How can an antibody grip a surface where charged side chains crowd around small hydrophobic patches? Covering a charge strips away its water, a cost that a polar partner must repay, while nonpolar groups need a close fit in shape. A site made of helices and a neighbouring loop on the flagellar protein FliS, from the Bacteroidota/Chlorobiota group, posed both problems at once. Every structure and binding effect described here came from a prediction model's assessment of the interface, and none was measured.

The target sequence was: MYALRQQSADSDVAVMPSPVQTAATNRYRKEDSINLTPVQVIGRLYDVAILAIKKDDQDLARRAINELISALNFEYQEVSLGLFRLYDYCKTCLREGKKDEALNVLTELRGAWAEAFKL

The starting antibody Fv was: VH: QVQLQQSGAELMNPGASVKISCKSTGYNYRNKVIEWVKQRPGHGLEWMGEIDLQDGYVNHNEKFKGKAIFTADASSNTAYMELSSLTSEDSAVYYCARPESVLHDYMAYWGQGTLVTVSA VL: DVLMTQTPLSLPVSLGDQASISCRSSQTIDEYEVLNNLEWYLQKPGQSPKLLIYKISNRASGVPDRVSGSGSGTDFTLKISRVEAEDLGVYYCFQSEFKPRTFGGGTKLEIK

Modelled complex:
């Protein structure tokens, strides 16, 4: 979890562990990423969620976050549960009208993802 | 290979209600959204709304709010649409469909359709 | 609501002809790489609609390369370079970017 929060290029955050990538992407099949790797697909889902929140399209945001949740592999319990809690928190924030908080969390996750995987 | 199986044809009296089902089988971990589409003879296709079986959220086309109620049983991967206060304008084929994913948000999978006929 | 206007409503052709179908939206369909949610469906008599084109120009699996989609903004076109009997039916454009999601009125491709 902490490995995904750092935007500044701290050396610990810049090297994303294999378990985090696997926990976040393991359920995607190769045909879903003919032009994109599984890591790039997750990045695109963050982008869609962020864009949807900015456009006040809560429905698209919710669908994108649901897909991020569905991609989780709970065989990597600690990382997957951490990501699940953040995603679920974002959905709760959206339901409660706290769109800026959901946007902040997703933007930080997107940034950490981009830095860790050079997206 | 997602497959959608709809319930059979219905012949209904005016003023009655009908509930049709759409069972999704096959694996797709990306999304569980079911779309509903109406086709009256001579009127083309019309999007009615959707339900997400993952969390139960419903989006209606405002035109059908109050006419159609969308529900689901997530444990059986089955979506339902109930049409109330039936009139001849509700005589149509009703399709369920399912998108591929958020990044590929097109109706890749379609049910076979359910004919609803409202007698005069 | 986003209005999708298809022309023509009926398109009689001889086999081997080129066919061209226009779809215009009342709002711009975004050009963002991941959204571009404009599709074409074909419905043959007695069948469910089938996806032909997604994201404006990408062919669905099994769609022959004589079928192509193009366009941007508010103007979109489906072309069939050499019409075959299997291409006959009703074509619908569809936008899935705005709620409610909306179909065009349909274009019936039929033999003269």
């Amino acid at each position: 979890m902490y490995a995904l929060r750092q935007q500044s290029a701290d050396s610990d955050v810049a090297v994303m562990p294999s378990p985090v990538q696997t926990a976040a992407t393991n359920r995607y099949r190769k045909e879903d990423s003919i032009n994109l790797t599984p890591v790039q697909v997750i990045g695109r889902l963050y982008d869609v969620a962020i864009l949807a929140i900015k456009k006040d399209d809560q429905d698209l945001a919710r669908r994108a976050i649901n897909e991020l949740i569905s991609a989780l592999n709970f065989e990597y319990q600690e990382v997957s549960l951490g990501l699940f809690r953040l995603y679920d928190y974002c959905k709760t924030c959206l339901r409660e009208g706290k769109k800026d908080e959901a946007l902040n969390v997703l933007t930080e996750l997107r940034g950490a993802w981009a830095e860790a995987f050079k997206l | 290979q997602v497959q959608l199986q709809q319930s059979g044809a219905e012949l209904m009296n005016p003023g009655a209600s009908v509930k049709i089902s759409c069972k999704s089988t096959g694996y797709n971990y990306r999304n569980k959204v079911i779309e509903w589409v109406k086709q009256r003879p001579g009127h083309g296709l019309e999007w009615m709304g959707e339900i997400d079986l993952q969390d139960g959220y419903v989006n209606h086309n405002e035109k059908f709010k109050g006419k159609a109620i969308f529900t689901a049983d997530a444990s059986s991967n089955t979506a339902y649409m109930e049409l109330s206060s039936l009139t001849s304008e509700d005589s149509a084929v009703y399709y369920c469909a399912r998108p591929e994913s958020v990044l590929h948000d097109y109706m890749a999978y379609w049910g076979q359709g359910t004919l609803v006929t409202v007698s005069a | 609501d986003v209005l999708m206007t298809q022309t023509p409503l009926s398109l009689p052709v001889s086999l081997g002809d080129q066919a061209s179908i226009s779809c215009r939206s009342s709002q711009t369909i975004d050009e963002y790489e991941v959204l571009n949610n404009l599709e074409w469906y074909l419905q043959k008599p007695g069948q469910s609609p089938k996806l032909l084109i997604y994201k404006i120009s990408n062919r669905a699996s099994g769609v022959p390369d004589r079928v192509s989609g193009s366009g941007s903004g508010t103007d979109f076109t489906l072309k069939i370079s050499r019409v075959e009997a299997e291409d006959l039916g009703v074509y619908y454009c569809f936008q899935s970017e705005f709620k409610p999601r909306t179909f065009g009125g349909g274009t019936k491709l039929e033999i003269k």

Residues are numbered sequentially along each chain, not by an antibody numbering scheme. In the starting model, CDR-H1 lay against the target loop around Y28, and CDR-H2 faced target R62 and N66. CDR-H3 reached target R44, L45 and R63, while the light chain added salt bridges to target R44, K55 and D59. Each step mutated the running best and was compared with it.

The first step, heavy-chain Y29F/K32R/D105G, was disfavored by the calculation. Heavy-chain Y29 had packed against the target loop and hydrogen-bonded to its backbone and to target D32, whereas phenylalanine, lacking the hydroxyl, only grazed target R27. Glycine at 105 gave up a salt bridge to target R63, and neither residue at heavy-chain position 32 made a lasting contact. Either polar loss could have mattered, and the starting design was kept.

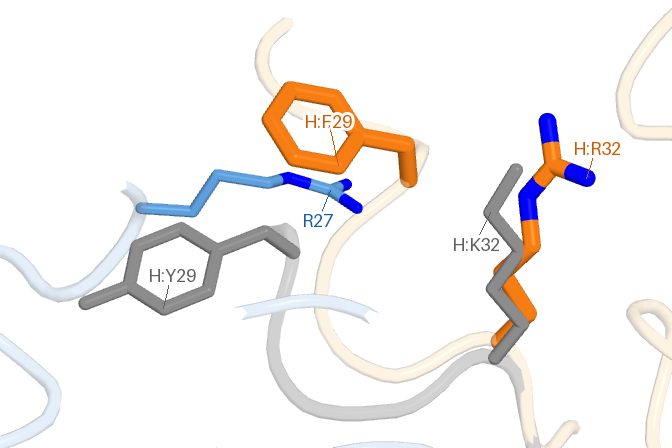
Heavy-chain Y29F/K32R near target R27, with the old binder laid onto the new pose, old side chains in gray, new ones in orange and target residues in blue. Each close-up shows one of several predicted models, with close polar atoms joined by dashes; the text follows the consensus of the predictions, so the two can differ.

Heavy-chain D55T/Y57F/H104V came out far behind in the prediction. Heavy-chain D55 had formed salt bridges with target R62 and K91 and a hydrogen bond with N66. Heavy-chain Y57 had rested on target R62, while the histidine had only brushed target D32. The mutant could not be placed reliably, so losing the carboxylate was a plausible cause that no new contacts could confirm.

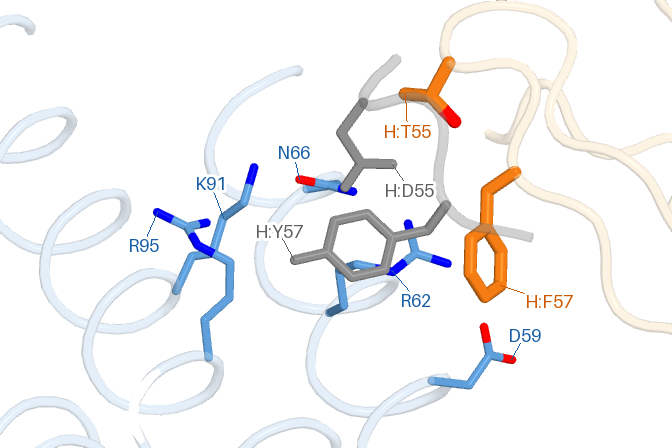
Heavy-chain D55T/Y57F with target D59, R62, N66, K91 and R95.

Heavy-chain H104Y was favored by the calculation and became the running best. Where histidine had hardly reached target D32, tyrosine packed against target I34, suggesting that the larger ring found a useful nonpolar surface on the loop. Nearby, heavy-chain N31 and S101 gained contacts with target E67, though some packing elsewhere was lost.

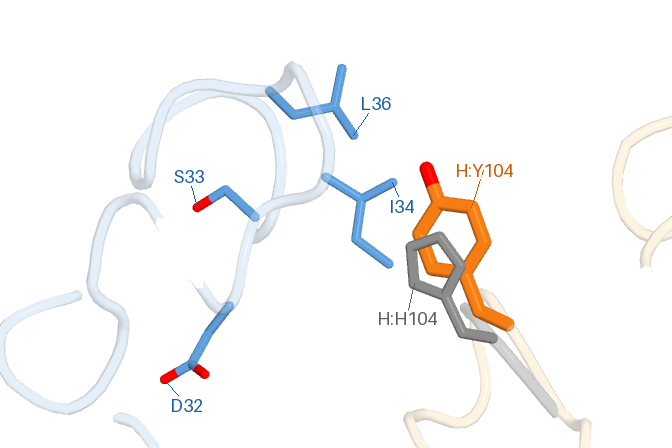
Heavy-chain H104Y beside target D32, S33, I34 and L36.

On that background, heavy-chain Y57N left predicted affinity about the same and was not carried forward. Asparagine lay against target R62 just as tyrosine had, so this contact apparently did not require an aromatic ring.

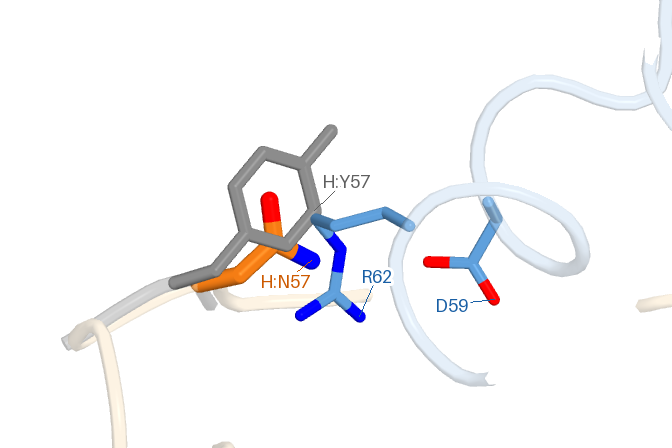
Heavy-chain Y57N with target D59 and R62.

Heavy-chain Q54V/N59G/D105Q was expected to reduce affinity sharply. Valine still touched target N66 but could not reproduce glutamine's hydrogen bonds to that residue's backbone and to target S70. Glycine lost the hydrogen bond to target D59, and neutral glutamine at 105 gave up the salt bridge to target R63. Heavy-chain E50 paired with that arginine instead, seemingly too little to offset the combined losses.

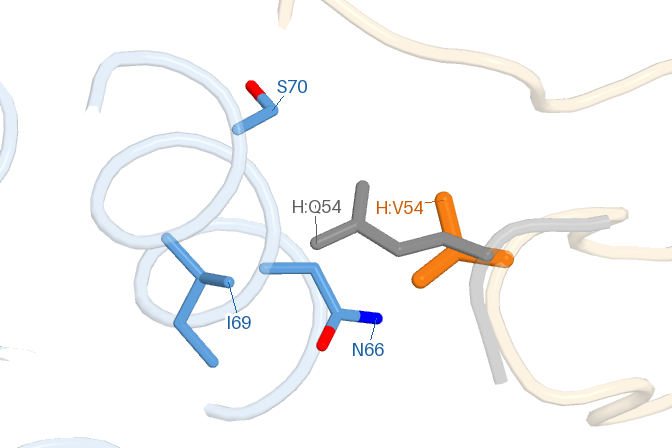
Heavy-chain Q54V with target N66, I69 and S70.

Heavy-chain R30I/Q54S/Y106G came out behind in the prediction. Arginine at 30 had packed only against target Y28, whereas isoleucine also reached target A24, E67, S70 and A71. Serine at 54 hydrogen-bonded to target N66 but no longer to S70, and position 106 had no stable contact before or after. The pose shifted, and heavy-chain Y104 left target I34. Richer packing at one position may thus have been outweighed by losses at others.

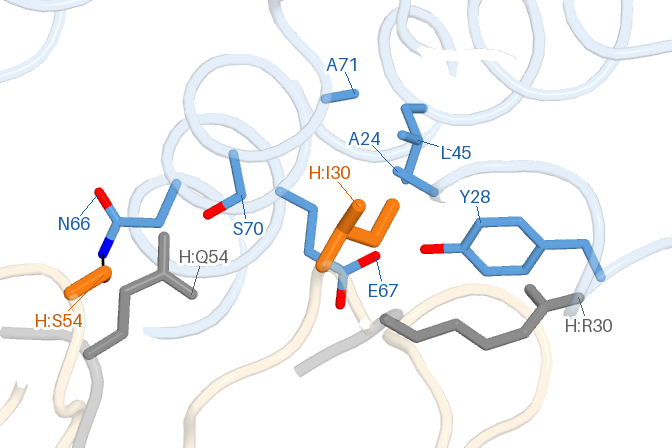
Heavy-chain R30I/Q54S among target A24, Y28, N66, E67, S70 and A71.

The calculation strongly disfavored heavy-chain L103F. Leucine had nestled against target V41, R44, L45 and V48. Phenylalanine exchanged target V41 for Y28, and the neighbouring CDR-H1 contacts rearranged, with heavy-chain R30 leaving target Y28 and approaching the like-charged R27. Because both side chains are hydrophobic, this single mutation pointed to shape: a broad, rigid ring probably fitted the patch less well than branched leucine.

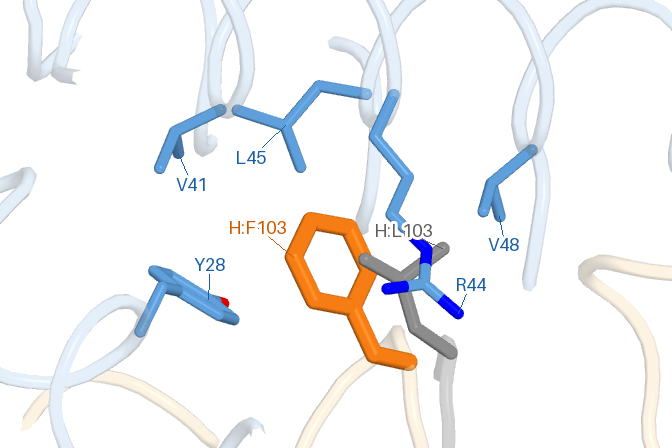
Heavy-chain L103F with target Y28, V41, R44, L45 and V48.

Heavy-chain N31R was expected to hurt binding greatly. Asparagine had packed against target E67, and although arginine might seem a natural partner for a glutamate, it made only glancing contact and no salt bridge. Heavy-chain Q54 also lost its hydrogen bond to target S70, and heavy-chain V102 its packing on target R63. The long side chain may have been hard to accommodate.

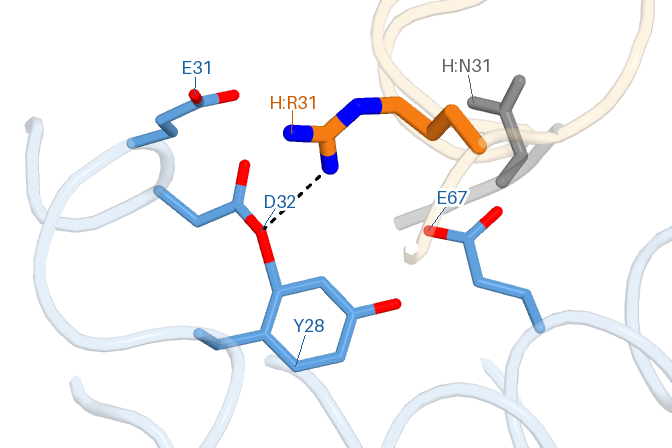
Heavy-chain N31R near target Y28, E31, D32 and E67.

Heavy-chain L103Y with light-chain E31H/Y32N was disfavored by the calculation. Tyrosine at 103 retained target R44 and V48 but lost V41 and L45. Light-chain Y32 had covered target L51 and K55, which the smaller asparagine scarcely reached, and light-chain position 31 made no persistent contact in either form. Poorer packing by either chain could have explained the result.

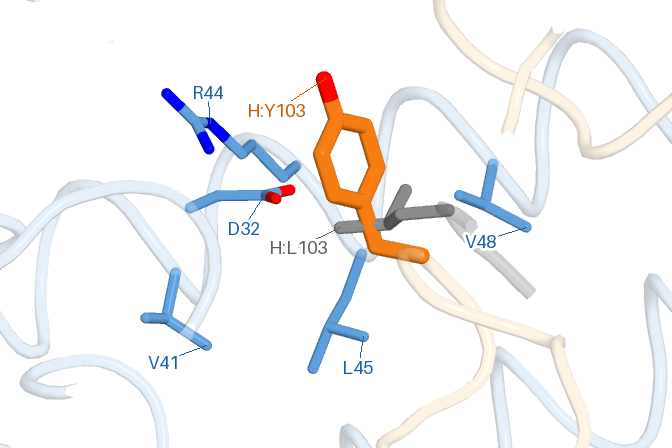
Heavy-chain L103Y with target D32, V41, R44, L45 and V48.

Heavy-chain D55Y/Y57S with light-chain L35Y fell far behind in the prediction. The mutations removed the carboxylate that bridged target R62 and K91, the ring against R62, and a leucine that packed on target L60. No trustworthy pose emerged to show what replaced those contacts. Position 57 had already tolerated a smaller residue, and both designs lacking heavy-chain D55 had proved hard to place, which cast suspicion on losing the aspartate without isolating it.

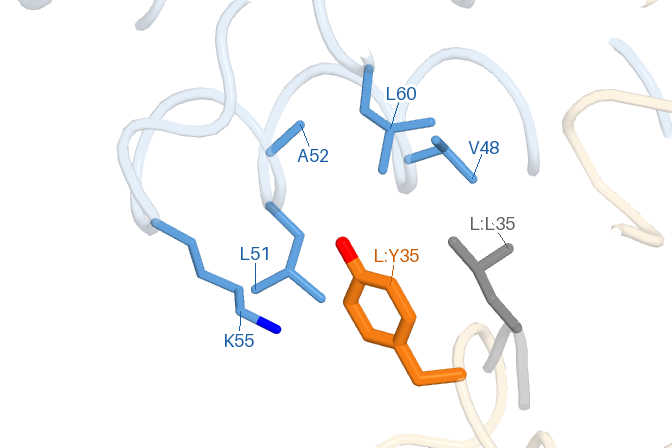
Light-chain L35Y with target V48, L51, A52, K55 and L60.

Heavy-chain Y29F/R30L/S101Y was expected to reduce affinity substantially. Phenylalanine lost the contact with target R27, and tyrosine at 101 traded serine's hydrogen bond to target E67 for a faint touch on S70. The antibody adopted a different pose, in which residue 30 left target Y28 for I69, F74 and F84. These contacts therefore said little about how leucine would suit the original site.

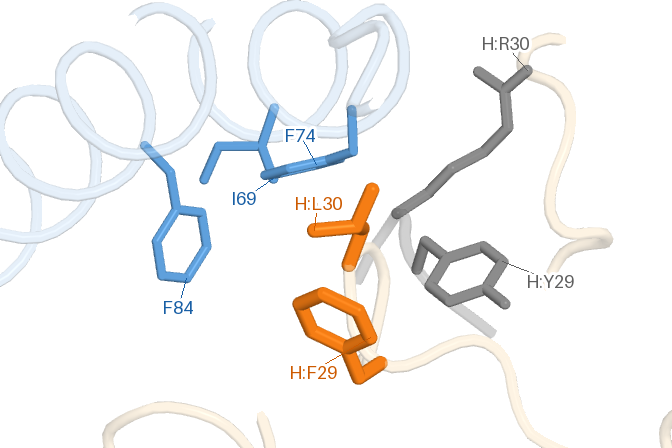
Heavy-chain Y29F/R30L with target I69, F74 and F84, the old binder laid onto the new pose.

Heavy-chain L103F/Y104D with light-chain Y32H was heavily disfavored by the calculation. Aspartate at 104 abandoned target I34 and placed a negative charge near target D32, while the light-chain histidine lost the packing on target L51 and K55. Phenylalanine kept all of leucine's partners this time and added target Y28, but CDR-H2 lost hydrogen bonds to target N66. Since L103F alone had been predicted to hurt greatly, any added cost of the charge repulsion remained uncertain.

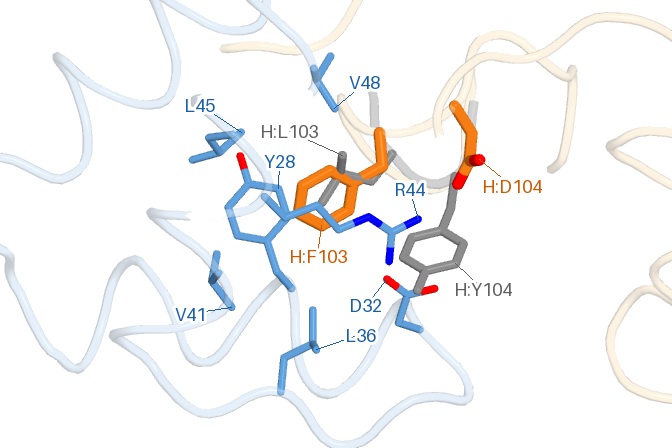
Heavy-chain L103F/Y104D with target Y28, D32, L36, V41, R44, L45 and V48.

Heavy-chain R30L/N31S/P99A came out ahead in the prediction and became the running best. Leucine kept arginine's contact with target Y28 and added E67, S70 and A71, spanning loop and helix. Serine at 31 only skimmed target R63 and E67, and alanine lost proline's marginal contact with R63. Elsewhere, heavy-chain Y27 engaged target R29 and light-chain E33 paired with target K55. The leucine's packing was an appealing explanation, but no variant isolated it, and aliphatic residues at 30 had also appeared in two disfavored combinations.

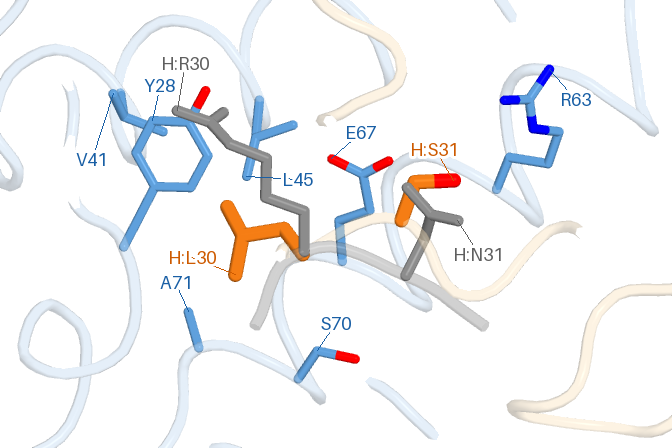
Heavy-chain R30L/N31S among target Y28, R63, E67, S70 and A71.

Light-chain A60F made no appreciable difference to the prediction and was not kept. Neither side chain at this CDR-L2 position held a contact with the target, consistent with a site outside the interface.

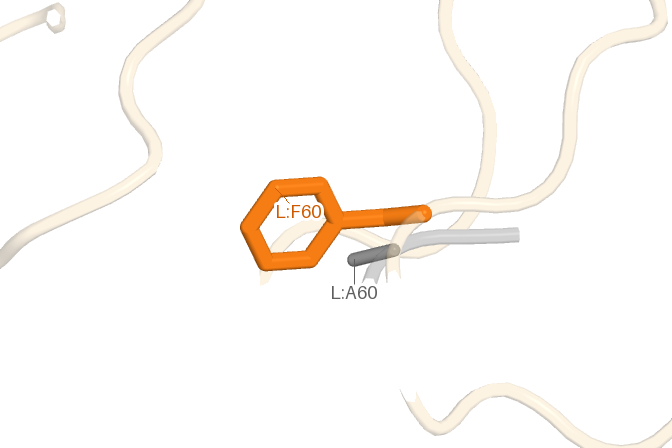
Light-chain A60F, with no target residue close enough to be drawn.

The overall best design carried heavy-chain R30L/N31S/P99A/H104Y with an unchanged light chain, and it came out far ahead of the start in the prediction, with a confidently modelled interface.

Its sequence was: VH: QVQLQQSGAELMNPGASVKISCKSTGYNYLSKVIEWVKQRPGHGLEWMGEIDLQDGYVNHNEKFKGKAIFTADASSNTAYMELSSLTSEDSAVYYCARAESVLYDYMAYWGQGTLVTVSA VL: DVLMTQTPLSLPVSLGDQASISCRSSQTIDEYEVLNNLEWYLQKPGQSPKLLIYKISNRASGVPDRVSGSGSGTDFTLKISRVEAEDLGVYYCFQSEFKPRTFGGGTKLEIK

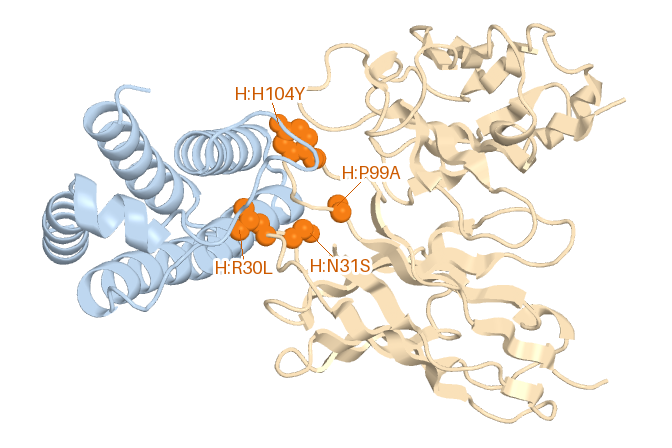
The whole final complex, with the target in pale blue, the binder in pale orange and side chains that differ from the start as orange spheres.

Taken together, the predictions favored a binder that met this target's basic helical residues with carboxylates: heavy-chain D52 and D55 at target R62, with the latter also reaching K91, and heavy-chain D105 at target R63. Hydrogen bonds from heavy-chain Q54, N59 and S101 to target S70, D59 and E67, respectively, completed that polar network, although its support came from modelled contacts and combined mutations. The clearest preferences, from single heavy-chain mutations, were for leucine over phenylalanine at 103, against target V41, R44 and L45, for tyrosine over histidine at 104, against target I34, and against arginine at 31. Leucine at heavy-chain 30 was favored in the company of serine at 31 and alanine at 99, while heavy-chain 57 and light-chain 60 each tolerated a substitution. The calculation disfavored designs that put a ring at heavy-chain 103, brought an acid close to target D32, replaced the tyrosines at heavy-chain 29 or light-chain 32, or stripped polar partners from the target's helices.